Side-chain choices in a nanobody against a DUF4873 domain-containing protein

The starting design was a 119-residue nanobody, modelled with its three CDR loops and part of its framework lying against strands and neighbouring loops of the target, a DUF4873 domain-containing protein. No experiments stand behind these structures or binding outcomes; all are predictions.

Target sequence: MEDDGYDGPAVVIVGEERFATRARLLGQFQPLDGRYRWYGRLAADEALTRLVGDRGAAVILRTEEGFAEGRIGEPDLWNRYRIEGESAPPFHVPFGVEDVEPADDH

Starting nanobody: EVQLVESGGGLVQPGRSLTLSCAASGFAVSKYFIGWYRQAPGKQRELVAAILGRRTYYADSVKGRFTISRDNAKNSIYLQMNSLRPEDTALYYCARENPLLSPDANPVWGQGTQVTVSS

Numbering is sequential along each chain, with no antibody scheme applied. The binder's Phe33, Leu52, Arg55 and Tyr57 gathered around the target's Ile60 and Phe67. CDR3 reached the target's Arg18, Arg62 and nearby residues, while framework residues Tyr37 and Arg45 met the target's Arg18 and Glu16, respectively. Each substitution was made on the running best, initially this design.

The first design carried Leu100→Val in CDR3, where the leucine had no lasting contact with the target. With valine installed, the nanobody was predicted to be a roughly equivalent binder. Valine found no steady partner either, so there was probably little to lose by shortening the side chain. Leu100 stayed.

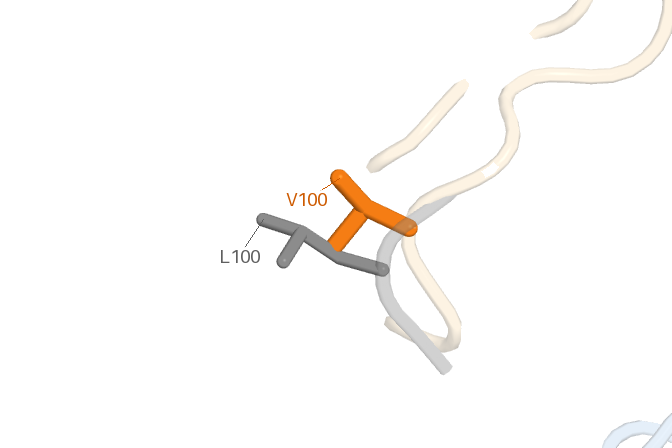
Leu100→Val, with the old side chain gray and the new one orange; target residues, blue in the close-ups, are too distant to appear here. Each close-up shows one of several predicted models, with close polar atoms joined by dashes; some don't hold up in repeat predictions, and the text doesn't count them.

Tyr57→Phe removed the hydroxyl from a CDR2 ring resting against the target's Ile60 and Glu69. Grafting it onto the running best loosened the predicted grip, and the variant could not be placed reliably. The hydroxyl may suit the polar surroundings of Glu69, although the starting model showed no hydrogen bond between them.

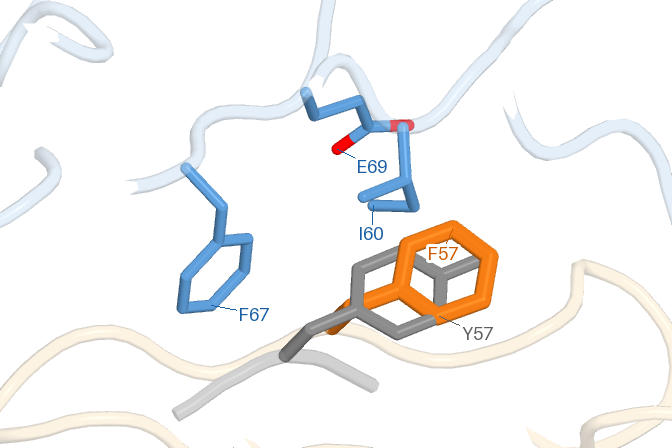
Tyr57→Phe beside the target's Ile60, Phe67 and Glu69.

Tyr57→Arg put a flexible, positive side chain in place of that same ring on Ile60 and Glu69. Following this change, the binder was expected to bind less tightly. No dependable arrangement emerged. Arginine could in principle pair with glutamate, but that apparently did not make up for the tyrosine's packing.

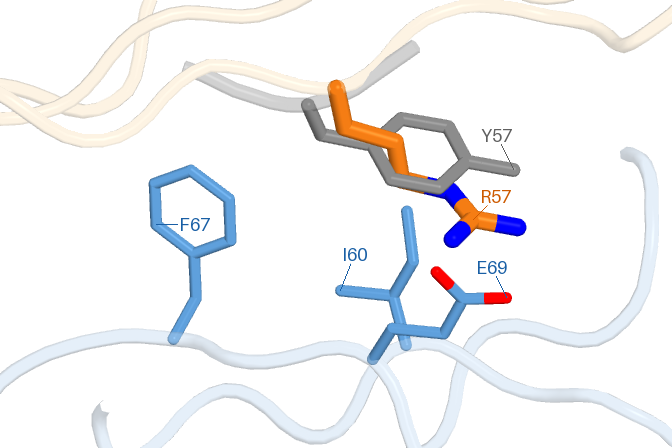
Tyr57→Arg with the target's Ile60, Phe67 and Glu69.

Pro107→Glu replaced a CDR3 proline lying against the target's Arg18. The variant's affinity was estimated to be lower than that of the running best, and its position on the target was uncertain. Proline restricts the backbone, and that shape may have mattered more than an opposite charge near Arg18.

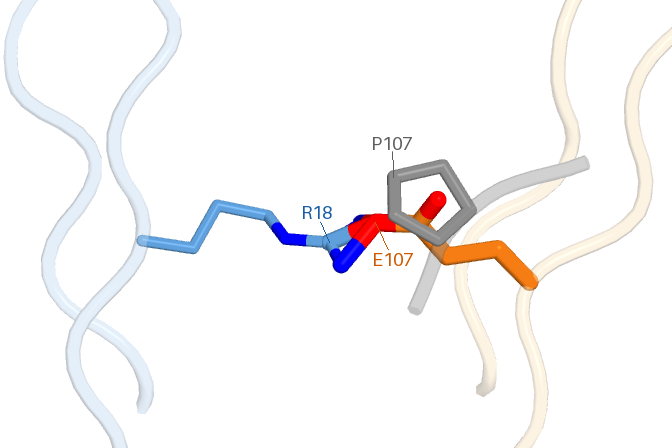
Pro107→Glu next to the target's Arg18.

Phe33→Tyr added a hydroxyl to the CDR1 ring nestled among the target's Ile60, Arg62 and Phe67. With tyrosine installed, the design was predicted to be an inferior binder. Its contacts could not be trusted, but a plausible reason is that this site lacked room or a partner for a polar tip.

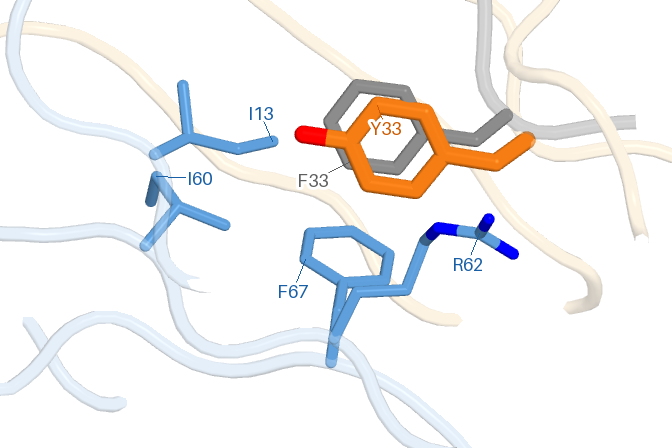
Phe33→Tyr among the target's Ile13, Ile60, Arg62 and Phe67.

Ser102→Asn enlarged a CDR3 residue that only grazed the target's Ala20. Adding it to the running best weakened the modelled grip and left the binding geometry unresolved. So faint a contact does not explain the loss; an effect on loop shape is possible.

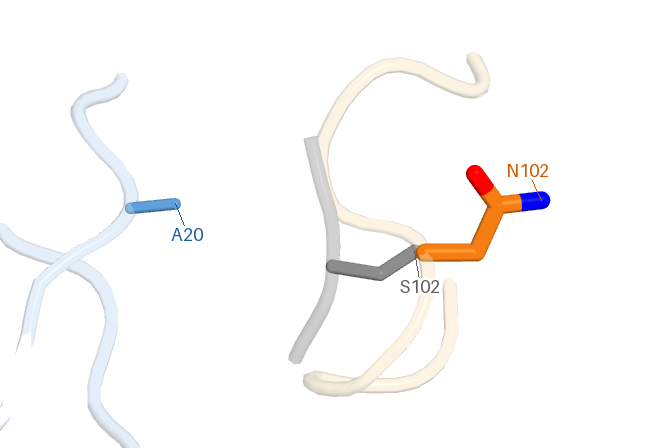
Ser102→Asn near the target's Ala20.

Arg55→Trp replaced a CDR2 arginine that hydrogen-bonded to the backbone of the target's Phe67 and Pro89 and leaned on Phe67 and Ala88. After this substitution, the nanobody was predicted to bind less tightly, with no well-defined placement. Tryptophan is rigid and has just one side-chain donor, so it probably could not reproduce those bonds.

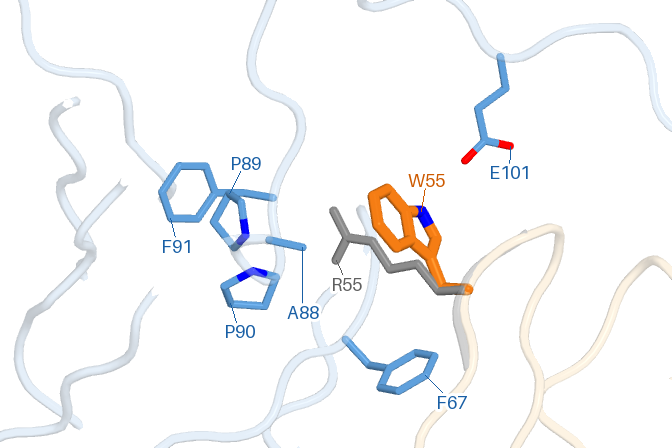
Arg55→Trp laid onto the earlier design's pose, with target residues including Phe67, Ala88, Pro89 and Pro90.

Ser30→His changed a CDR1 residue with no persistent target contact. The estimated affinity was close to that of the running best. Histidine also stayed unengaged, suggesting that this position lay outside the working interface. The starting design remained the running best.

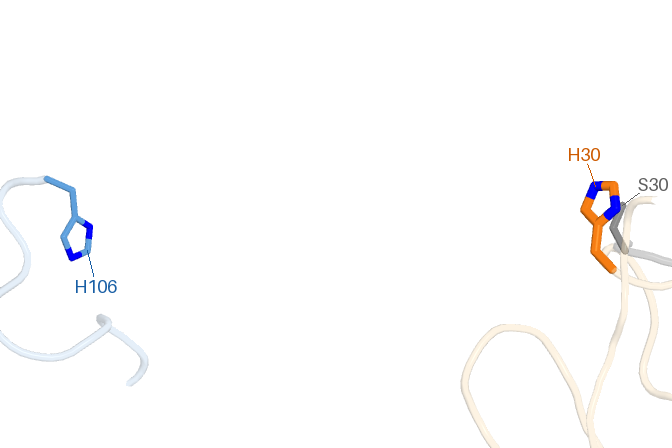
Ser30→His with the target's His106.

Pro103→Leu replaced the CDR3 proline that sat against the target's Ala20. With leucine installed, the design was predicted to be a superior binder and became the running best. Leu103 itself made no steady contact, but the binder's Leu100 now lay against the target's Pro9, Ala10 and Val11. Meanwhile, binder Leu101 left the target's Val11 and Arg62, and binder Glu97 lost its salt bridge to Arg62. Removing the proline probably let the loop settle differently, with Leu100's new packing outweighing those losses.

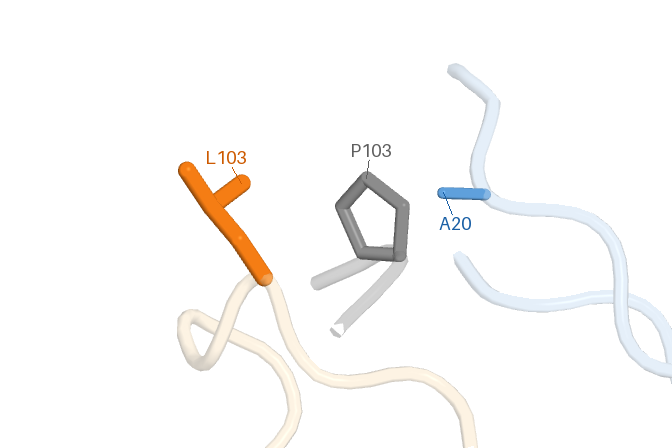
Pro103→Leu beside the target's Ala20.

On this new background, Arg55→Ser shortened the residue that bonded to the target backbone at Phe67 and Pro89 and touched Ala88. Grafting it in greatly loosened the predicted grip, and no credible complex formed. Serine can hydrogen-bond but presumably could not reach. Together with the tryptophan result, this suggests a need for arginine's combination of length and donors.

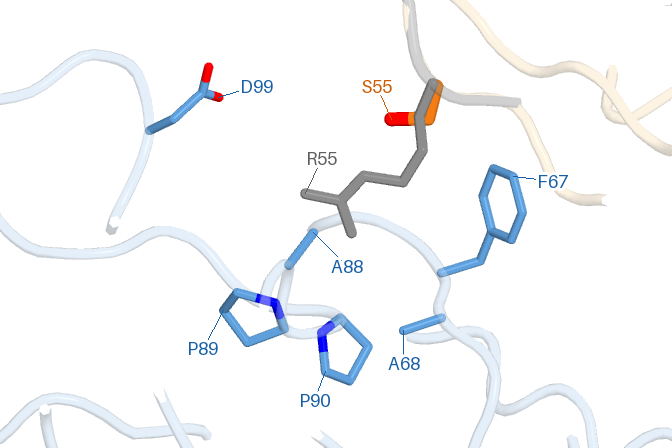
Arg55→Ser with target residues including Phe67, Ala68, Ala88 and Pro89.

Leu100→Val was then tried again, with the leucine now contacting the target's Pro9, Ala10, Val11, Arg62, Thr63 and Glu64. Following the change, the binder was expected to bind less tightly, and its placement became unreliable. The shorter, branched valine probably could not fill this patch. A substitution tolerated in one loop arrangement had become costly in another.

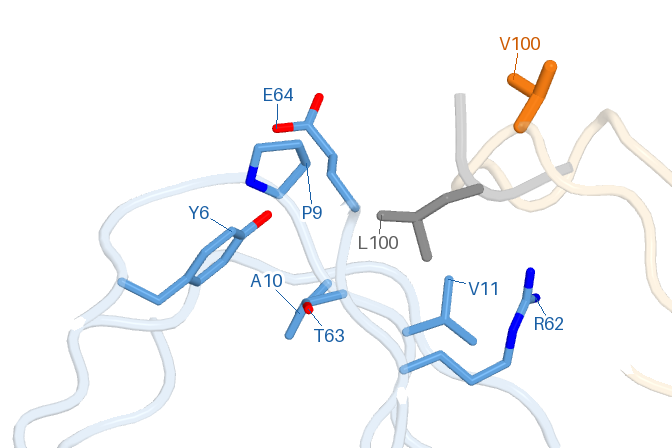
Leu100→Val amid target residues including Pro9, Ala10, Val11 and Arg62.

Tyr57→Leu put an aliphatic side chain where the ring covered the target's Ile60, Phe67 and Glu69. Affinity was estimated to be far lower than that of the running best, with no trustworthy contacts to inspect. Since phenylalanine and arginine also fell short, the site seemed to favor the ring and hydroxyl together.

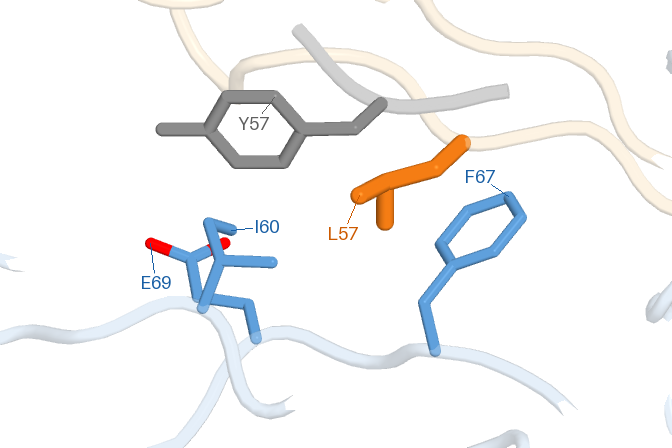
Tyr57→Leu against the target's Ile60, Phe67 and Glu69.

Leu52→Glu introduced a charge at a CDR2 position touching the target's Phe67. With glutamate in place, the nanobody was computed to be a better binder, and this substitution was carried forward alongside Leu103. Glu52 still rested on Phe67, and binder Phe33 gained contact with the target's Ile13, although binder Asp60 came near the like-charged target Glu69. Glutamate's methylenes may have preserved the packing while its carboxylate suited an arginine-rich neighbourhood. No new salt bridge appeared, however, so the contacts explain the gain only partly.

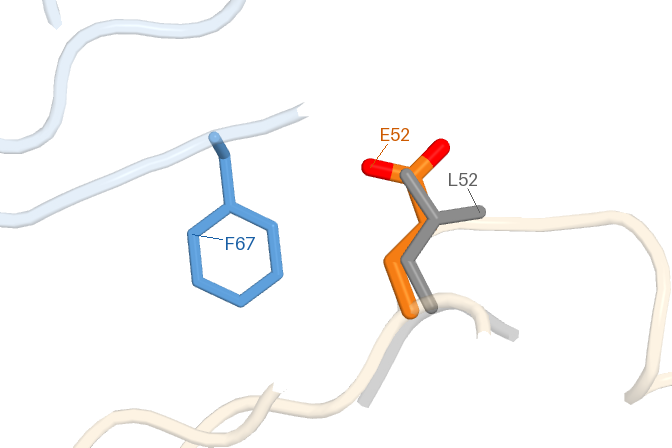
Leu52→Glu beside the target's Phe67.

Glu97→Lys reversed the charge of a CDR3 residue that lay against the target's Ile13 and Arg18 and formed a salt bridge with the latter. After the reversal, the binder was predicted to bind far less tightly and could not be positioned with confidence. Trading attraction to Arg18 for repulsion is the likely cause.

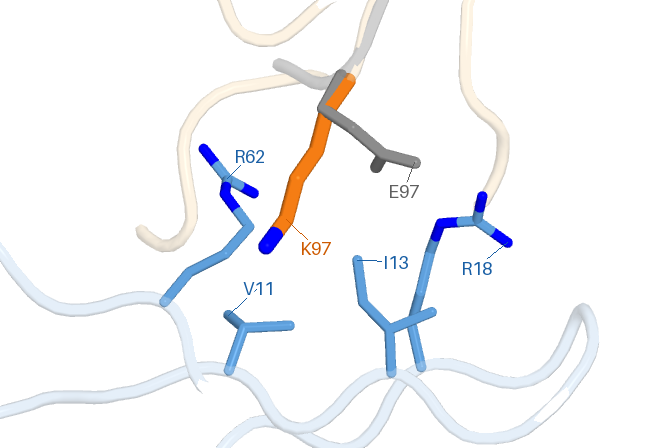
Glu97→Lys laid onto the earlier design's pose, with the target's Val11, Ile13, Arg18 and Arg62.

Glu52→Tyr placed an aromatic ring where glutamate met the target's Phe67. This variant's estimated affinity was lower than the running best's. Tyrosine kept that contact, but binder Phe33 lost the target's Ile13 and Ile60, and binder Arg55 lost the target's Ala88. The bulkier ring may have pushed its neighbours out of position.

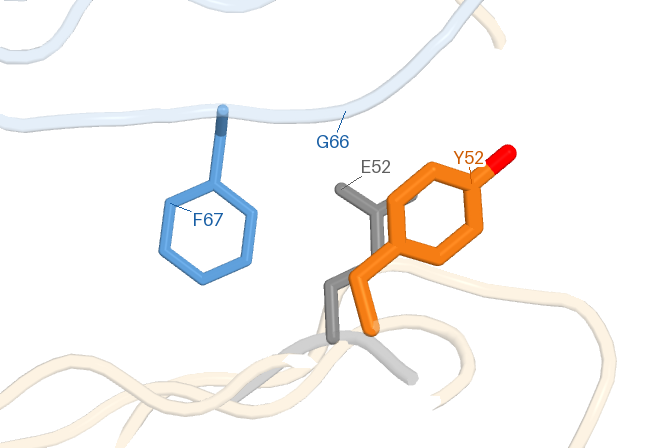
Glu52→Tyr with the target's Gly66 and Phe67.

Glu52→Ala trimmed the same side chain on the target's Phe67 to a methyl group. Grafting it onto the running best sharply weakened the predicted grip and left no convincing bound arrangement. Alanine was probably too short to cover Phe67, and it also lacked whatever the charge contributed. Glu52 stayed.

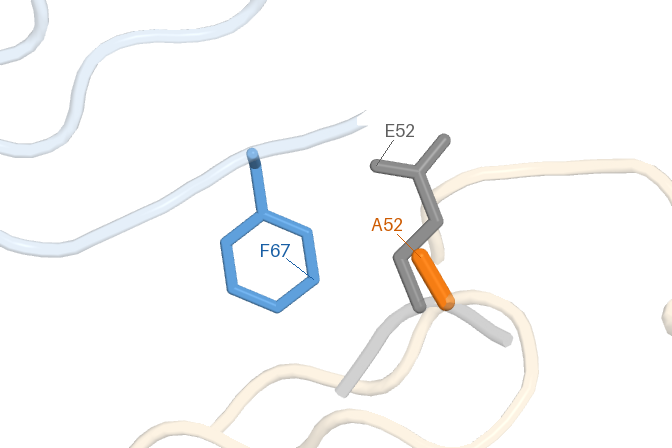
Glu52→Ala near the target's Phe67.

Ala105→Leu extended a CDR3 residue that just brushed the target's Arg18. With leucine installed, the design was predicted to be a stronger binder and became the running best. Leu105 lay across the target's Arg18, Phe19 and Ala20, while binder Phe33 gave up its contact with the target's Ile13. The longer nonpolar side chain likely buried a stretch of strand beyond alanine's reach.

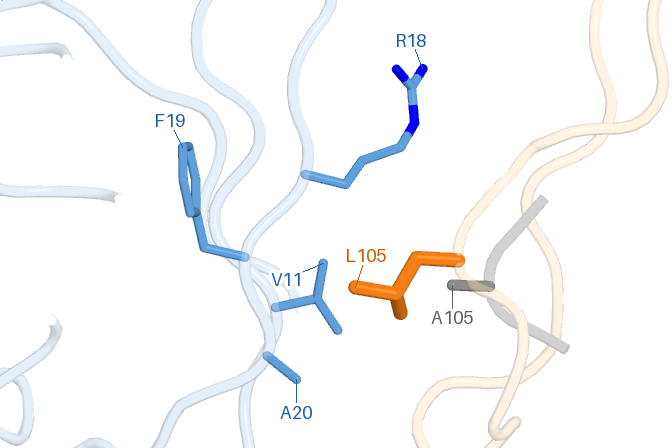
Ala105→Leu alongside the target's Val11, Arg18, Phe19 and Ala20.

Leu100→Lys put a positive charge in place of the leucine seated against target residues Pro9 to Val11 and Arg62 to Glu64. Following this substitution, the binder was expected to bind less tightly. Lysine held no stable contact, even with Glu64. Burying its charge near Val11 and Arg62 was probably unfavorable; with the valine result, this points to a site needing both reach and hydrophobicity.

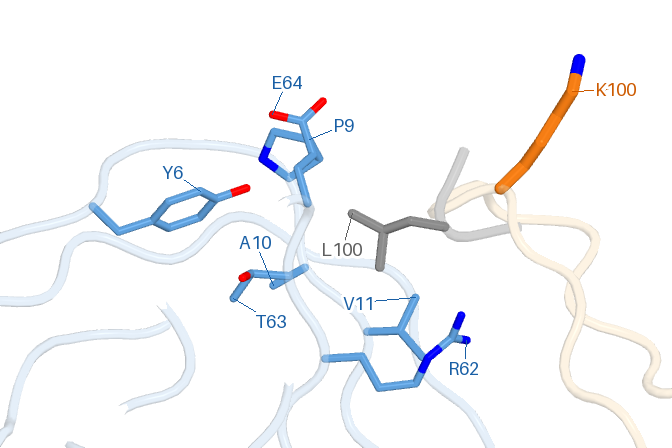
Leu100→Lys with target residues including Pro9, Val11, Arg62 and Glu64.

Leu101→Asn made a polar residue of the CDR3 leucine touching the target's Pro9. The variant's affinity was estimated to be close to that of the running best. Asparagine made no lasting contact, so the lost packing seemed to matter little, perhaps because binder Leu100 also covered Pro9. The substitution was not kept.

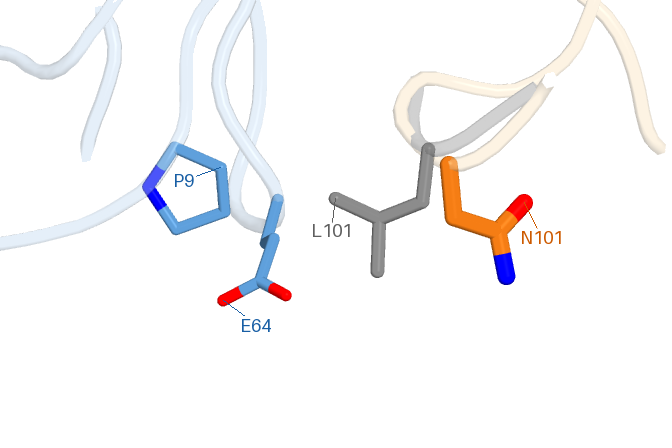
Leu101→Asn near the target's Pro9 and Glu64.

The best design overall combined Pro103→Leu, Leu52→Glu and Ala105→Leu. It was predicted to bind far better than the start, with a confidently modelled interface.

Final nanobody: EVQLVESGGGLVQPGRSLTLSCAASGFAVSKYFIGWYRQAPGKQRELVAAIEGRRTYYADSVKGRFTISRDNAKNSIYLQMNSLRPEDTALYYCARENPLLSLDLNPVWGQGTQVTVSS

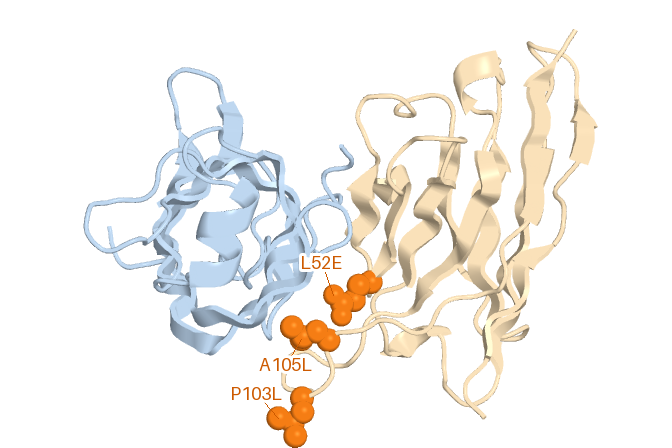
The whole final complex, with the target pale blue, the binder pale orange and the side chains that differ from the start as orange spheres.

Around the target's Ile60 and Phe67, the predictions favored a binder with phenylalanine at 33, tyrosine at 57 and arginine at 55, the last reaching the target backbone at Phe67 and Pro89. Binder position 52 did best with a medium-sized side chain against Phe67, with glutamate ahead of leucine. Around the target's Arg18, they favored an acidic residue at binder position 97, leucine at 105 and proline at 107. The binder's Tyr37, Arg45, Leu47 and Asn98 also made contacts but were never varied.

The patch spanning the target's Pro9 to Val11 and Arg62 to Glu64 was best served by leucine at binder position 100, which settled there once leucine had replaced Pro103. Binder positions 30 and 101 each tolerated the substitution tried. The predictions argued against lysine at 97 or 100, shortening an engaged Leu100, a tiny or bulky residue at 52, asparagine at 102, replacing Arg55, and even swapping phenylalanine and tyrosine at 33 or 57.